# Designing a minibinder against a DUF1801 domain-containing protein

The target is a DUF1801 domain-containing protein from Agrococcus.

Target sequence: MADLDAVAARLTALLDRYRPELVDGAIHGVPAWVWPGATGHDYFAALKRNRADVGVYLIIMDRYPDDLALASPPLQARRTGRATLSFRALDDELERELAGLLDRLLVRYRAEHGG

Starting binder sequence: MSESVERAIEEEKELLRRLRKFFSEEELRRRLEEIIEAYEEALKRASEAIEELKKNDSFRKSPEGEVIIDAYVESSVAVQVIISRIRSLLRRLR

Modelled complex:
Amino acid sequence: MADLDAVAARLTALLDRYRPELVDGAIHGVPAWVWPGATGHDYFAALKRNRADVGVYLIIMDRYPDDLALASPPLQARRTGRATLSFRALDDELERELAGLLDRLLVRYRAEHGG
Amino acid sequence: MSESVERAIEEEKELLRRLRKFFSEEELRRRLEEIIEAYEEALKRASEAIEELKKNDSFRKSPEGEVIIDAYVESSVAVQVIISRIRSLLRRLR
Repeated sequence: MADLDAVAARLTALLDRYRPELVDGAIHGVPAWVWPGATGHDYFAALKRNRADVGVYLIIMDRYPDDLALASPPLQARRTGRATLSFRALDDELERELAGLLDRLLVRYRAEHGG
Repeated sequence: MSESVERAIEEEKELLRRLRKFFSEEELRRRLEEIIEAYEEALKRASEAIEELKKNDSFRKSPEGEVIIDAYVESSVAVQVIISRIRSLLRRLR
């Protein structure tokens, strides 16, 4: 059994690196990181601790699939949907790869909001 | 501006130009807004239904309840991808 609370905490810390540029939001009753003033479904990332994994939802990843394609095969294998990554465990290498992916996707997200 | 973002914008503008053989710009804006409104209403109604189910603690904490709630979240994200794509197109019409 993976320690999903620890995985969620590490993933939260990665996304919190973008504060205060990104602010708090909530989508489906789960925490989200959003551009200030964005509403509805225009979030950068959302994170949900599920029974068997931790889901990271990245709408921007669907629009710019090349950014994930630059990542290592282990990170690419975490994709379970067009905008979904699933983590059952998080080692330092996977976390480093994800940090890079998030940085690349934030460039896209920022550009779409005139940032 | 990122080159990939600029390319994505140009691709959206090109799609809209091709759609003009079927619809005026005014009609495209109206139709795209109607689609977003329909999806947003569906998400709102589904969210309300799921929150009602969650009031049953035995269900919410059960393995079965977790499967249903997880499926709802995943399907909602898929709908949000669609809404995001359509909103991006609408931004090109302004």

Every structure and every effect on binding here is a computer prediction, not a measurement.

Design 1. We begin with tyrosine in place of Arg92, near the end of the binder's fourth helix, where the arginine lies close to another positive charge, the target's Arg63. The result is a poorer predicted binder, and the starting design remains the incumbent, our best so far. The variant cannot be placed reliably on the target, so no contacts explain why removing an apparent repulsion fails to help.

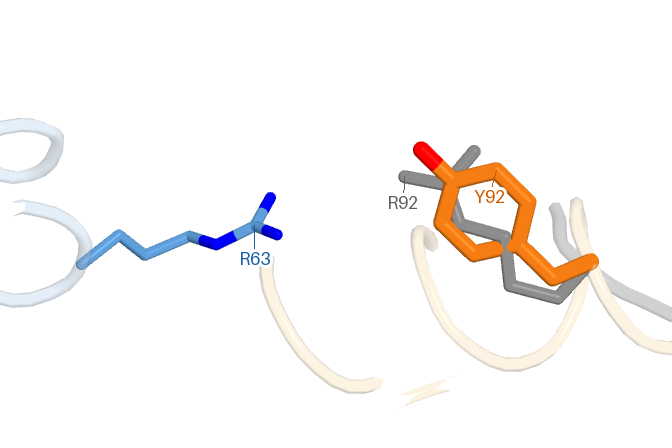
Tyrosine in place of Arg92, overlaid on the earlier pose near target Arg63, with the old side chain gray, the new one orange and the target blue. Here and below, any dashes link polar atoms that lie close in one sampled model; the discussion ignores those that don't recur across predictions.

Design 2. Next comes valine in place of Glu12, a residue of the first helix that forms a salt bridge with the target's Arg63. This replacement is predicted to be deleterious and is dropped. Its binding geometry is uncertain, but valine cannot pair with a charge, so the loss of the salt bridge is a plausible cause.

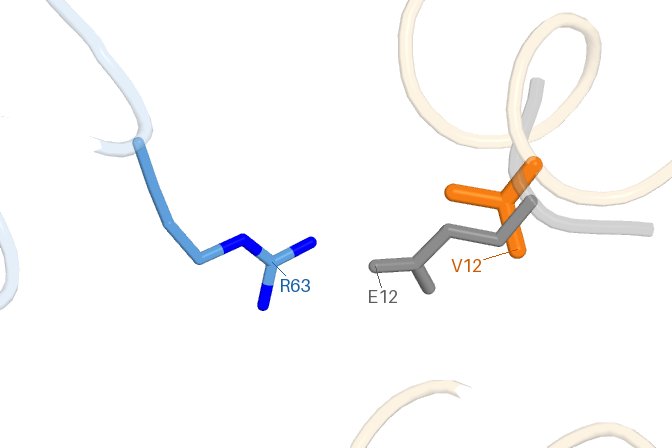
Valine in place of Glu12, overlaid on the earlier pose, with target Arg63.

Design 3. Back on the fourth helix, we have aspartate in place of Ser88, which hydrogen bonds to that same target arginine, Arg63. The design is a poorer predicted binder than the incumbent. No dependable arrangement of the complex emerges, leaving the cause open. An acid beside an arginine looks attractive on paper, but proximity alone does not guarantee a useful salt bridge.

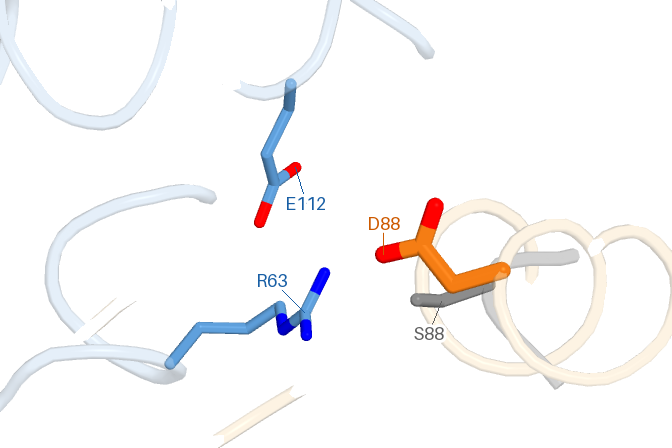
Aspartate in place of Ser88, overlaid on the earlier pose, with target Arg63 and Glu112.

Design 4. Now consider aspartate in place of Gln80, midway along the fourth helix. The glutamine hydrogen bonds to the target's His28, His41 and Tyr43, and rests against His41 and Tyr43. This is a far better predicted binder, and it becomes the incumbent. Aspartate keeps the same hydrogen-bond partners while nestling against His28 and Tyr43. The likely gain is in the quality of those bonds: a shorter side chain has less flexibility to lose, and a carboxylate is a strong acceptor for histidine and tyrosine donors.

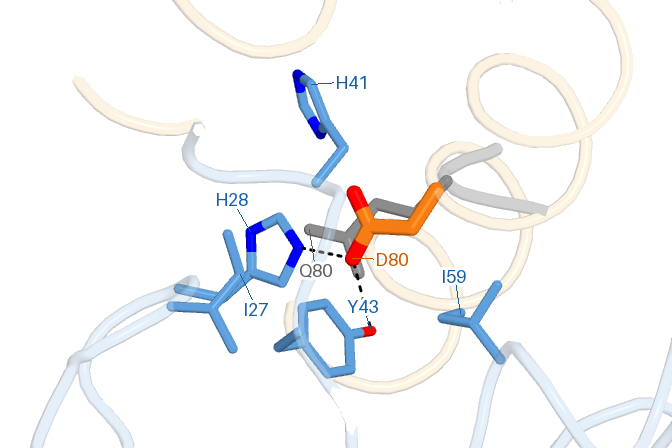
Aspartate in place of Gln80, among target Ile27, His28, His41, Tyr43 and Ile59.

Design 5. With Asp80 carried forward, we look at phenylalanine in place of Leu43 on the second helix. In the incumbent, this leucine leans against the target's His28. The replacement is predicted to be deleterious, so leucine stays. The ring reaches both His28 and His41 of the target, yet the added contact brings no benefit. Perhaps its bulk disturbs the histidines that the binder's Asp80 relies on.

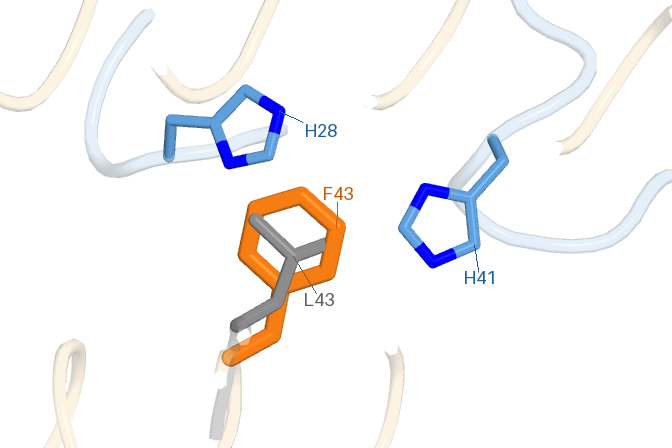
Phenylalanine in place of Leu43, beside target His28 and His41.

Design 6. Here we have leucine in place of Asp70, on the fourth helix. The aspartate makes a salt bridge with the target's Lys48 and touches its Asn50. The predicted effect is neutral, and the incumbent stands. Leucine still meets Asn50, but the salt bridge goes, as does a hydrogen bond from binder Glu74 to target Thr84. Apparently these polar links contribute little on balance.

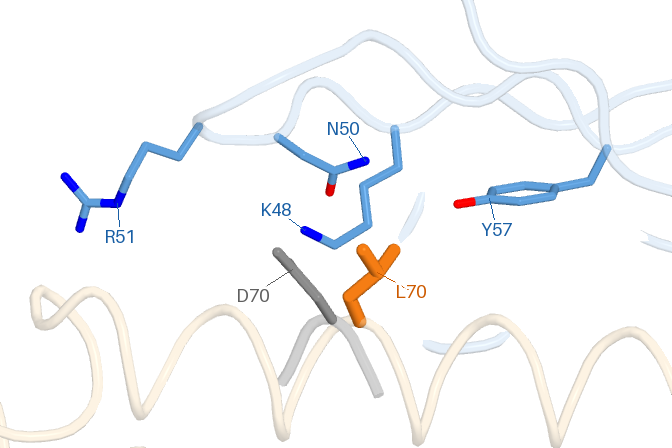
Leucine in place of Asp70, with target Lys48, Asn50, Arg51 and Tyr57.

Design 7. One helical turn along, lysine in place of Glu74 reverses a charge. The glutamate lies against the target's Thr84 and hydrogen bonds to it. This design is neither a better nor a poorer predicted binder, and it is set aside. Lysine only grazes the target's Tyr57, while binder Asp70 loses its hold on target Lys48 and Asn50. Again, this group of contacts seems dispensable.

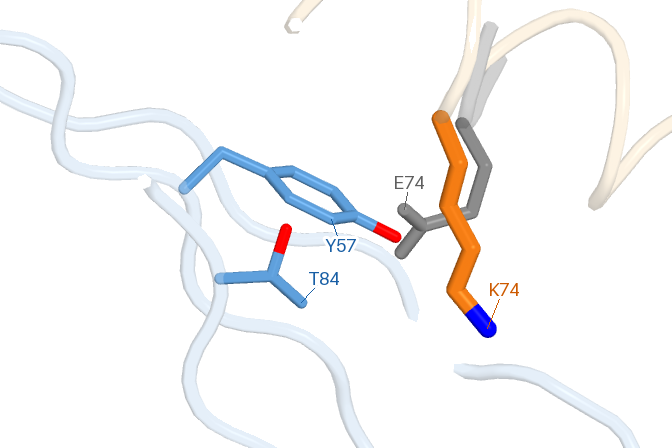
Lysine in place of Glu74, with target Tyr57 and Thr84.

Design 8. Near the start of the fourth helix, take tyrosine in place of Glu66, which in the incumbent makes only glancing contact with the target's Arg51. The replacement is predicted to be neutral and is not kept. Tyrosine settles against Arg51, as aromatic rings often do with arginine, while binder Asp70 loses contact with target Asn50. The changes may cancel, or both may simply matter little.

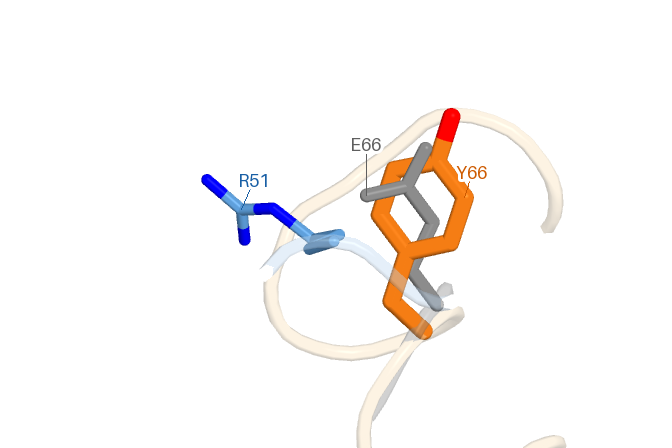
Tyrosine in place of Glu66, next to target Arg51.

Design 9. We return to the binder's partner for target Lys48 and Asn50, this time with serine in place of Asp70. Predicted binding is essentially unchanged, and we keep the aspartate. Serine scarcely reaches either target residue, and binder Glu66 picks up contact with Asn50. Since both a hydrophobic and a small polar side chain are tolerated here, the salt bridge is probably not essential.

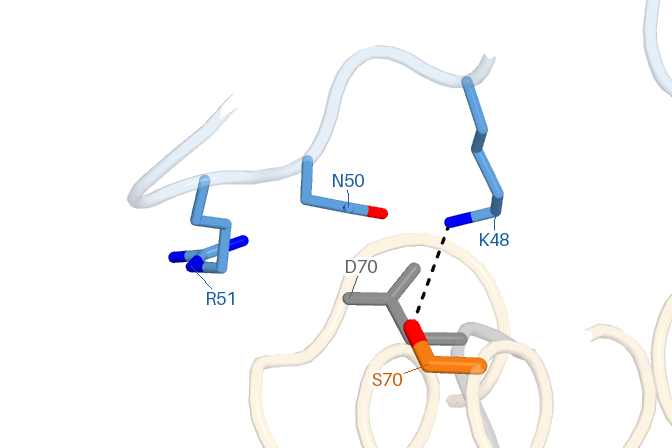
Serine in place of Asp70, with target Lys48, Asn50 and Arg51.

Design 10. Over on the second helix, we have serine in place of Glu40, a residue that just brushes the target's His41. The prediction is neutral, leaving the incumbent as it is. Serine's contact with His41 is equally faint. A salt bridge appears elsewhere, between binder Arg87 and target Asp42, but seems to add little, perhaps because water competes well for those charges.

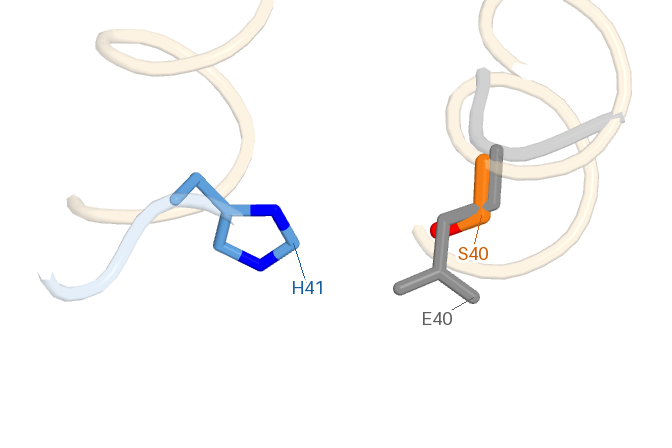
Serine in place of Glu40, near target His41.

Design 11. At the same position, glutamine in place of Glu40 removes the charge but preserves the length of the side chain that skims the target's His41. This too is predicted to be neutral, and glutamate stays. Glutamine remains at the fringe of His41. Taken with the serine, it suggests that neither charge nor length matters much here.

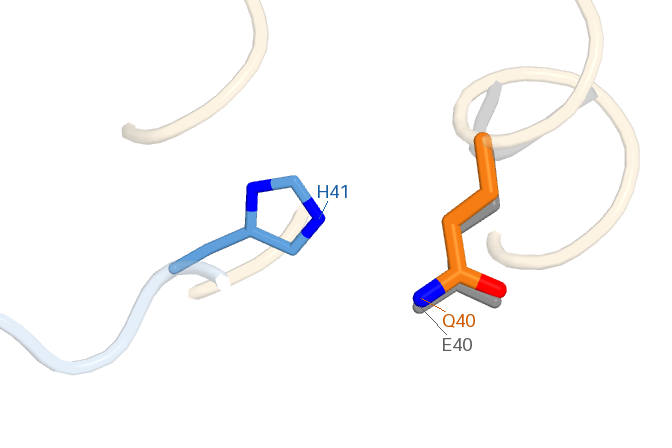
Glutamine in place of Glu40, near target His41.

Design 12. Now we have tryptophan in place of Arg92, the fourth-helix residue whose positive charge sits near the target's Arg63. It is a comparable predicted binder and is not adopted. Tryptophan finds no lasting contact with the target. Tyrosine here is predicted to be deleterious, though in a binder lacking Asp80, so the two rings cannot be compared directly. Neither helps, which suggests that the neighboring positive charges are no great liability.

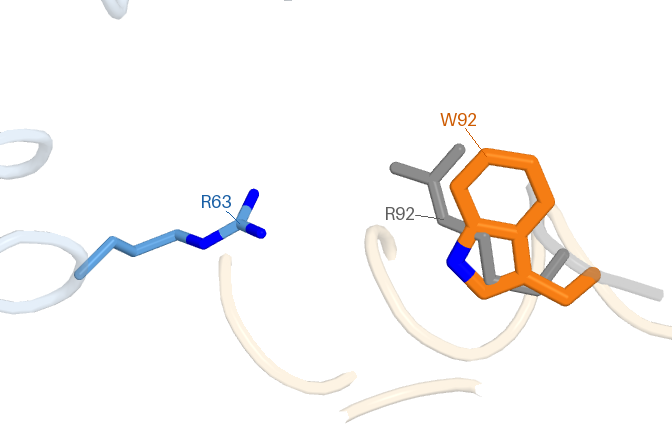
Tryptophan in place of Arg92, with target Arg63.

Design 13. In the loop at the binder's amino terminus, consider aspartate in place of Ser2, which hydrogen bonds to the target's Arg108. The replacement is predicted to be beneficial, giving us a new incumbent with both Asp2 and Asp80. Aspartate lies against Arg108 and forms a salt bridge with it. Nearby, binder Ser4 trades its hydrogen bond to Arg108 for close contact with that arginine and target Tyr64. The charge pair probably secures this end of the binder, and the altered packing may contribute.

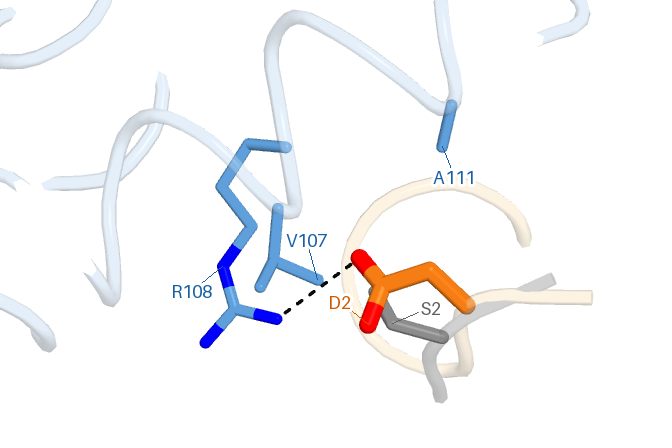
Aspartate in place of Ser2, with target Val107, Arg108 and Ala111.

Design 14. On that background comes alanine in place of Ser76, a fourth-helix residue that sits against the target's His28. The change is predicted to be neutral, so serine is retained. Alanine touches His28 too, and binder Arg85 gains contact with target Arg63. We can infer that the hydroxyl is unnecessary and that either small side chain will serve.

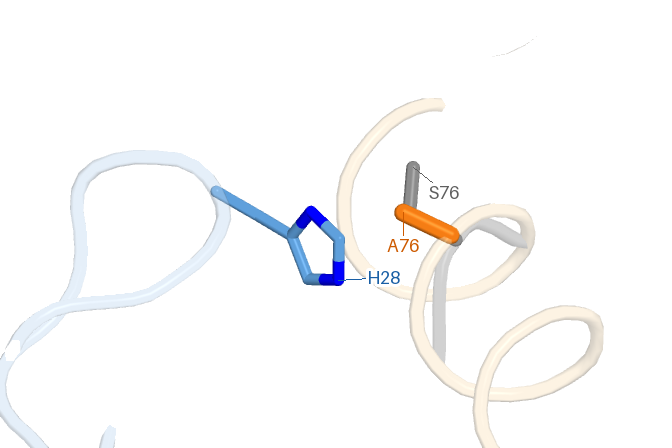
Alanine in place of Ser76, beside target His28.

Design 15. On the first helix we have alanine in place of Val5, which is tucked among the target's Tyr64, Arg108 and Ala111. This makes a poorer predicted binder, and valine stays. Alanine hardly reaches Tyr64 and Arg108, and the binder's Asp2 and Ser4 lose their packing in the same patch. A new salt bridge from binder Arg7 to target Asp66, and contact between binder Leu43 and target His41, do not compensate. Valine's branched hydrophobic side chain likely seats this whole segment.

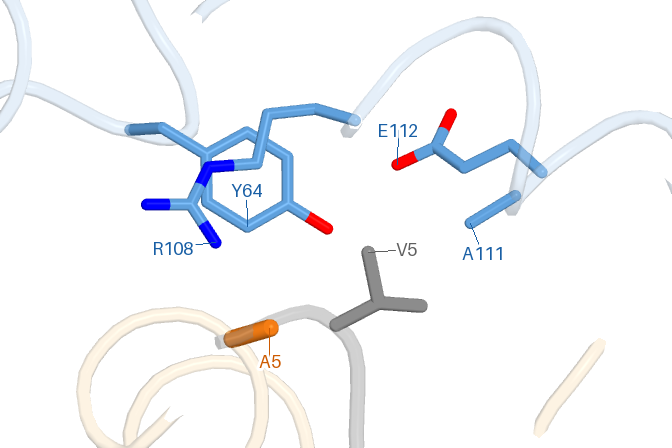
Alanine in place of Val5, with target Tyr64, Arg108, Ala111 and Glu112.

Design 16. Take glutamate in place of Ala78, a fourth-helix residue with no persistent target contact. The predicted effect is neutral, and the incumbent holds. The longer side chain only skirts the target's Gly81, Arg82, Ala83 and Thr84, while binder Arg85 comes against target Arg63. No salt bridge forms with Arg82, which may be why the added charge earns nothing.

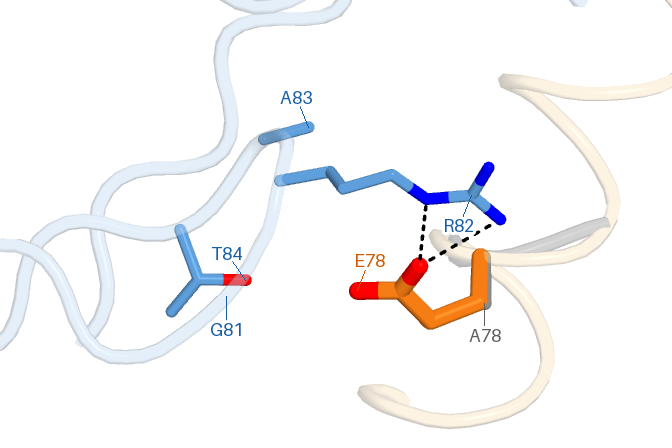
Glutamate in place of Ala78, with target Gly81, Arg82, Ala83 and Thr84.

The best overall is design 13, with aspartate in place of both Ser2 and Gln80. It is a far better predicted binder than the starting design, and its interface is modelled with confidence.

Final binder sequence: MDESVERAIEEEKELLRRLRKFFSEEELRRRLEEIIEAYEEALKRASEAIEELKKNDSFRKSPEGEVIIDAYVESSVAVDVIISRIRSLLRRLR

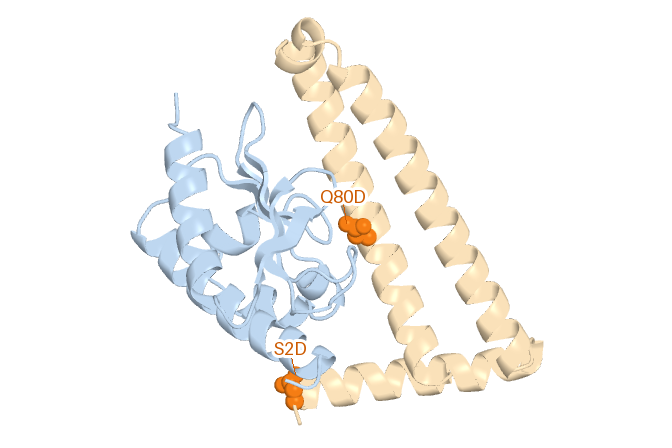
The final complex, with the target pale blue, the binder pale orange and the changed side chains, Asp2 and Asp80, as orange spheres.

So what does this target want? Above all, the predictions favor a short acidic side chain at binder position 80, hydrogen bonded to the target's His28, His41 and Tyr43. Around those histidines, they prefer leucine to phenylalanine at binder position 43 and accept either serine or alanine at 76. They also favor an anchor at the binder's amino terminus: aspartate at position 2 to pair with target Arg108, and valine's hydrophobic bulk at 5 against target Tyr64, Arg108 and Ala111.

Facing the target's Arg63, the predictions favor keeping the binder's Glu12 and Ser88. The modelled interface also has binder Val73 and Val77 against target Tyr57, and binder Val81 and Arg85 at target Asp62, although no replacement tests their importance.

Binder positions 40, 66, 70, 74 and 78 tolerate the replacements tried without predicted gain, and an aromatic ring at 92 is neutral at best. What the predictions advise against is shrinking the binder's Val5, enlarging Leu43 to phenylalanine, exchanging the charge of Glu12 for valine, or putting aspartate at 88 simply because a target arginine is nearby.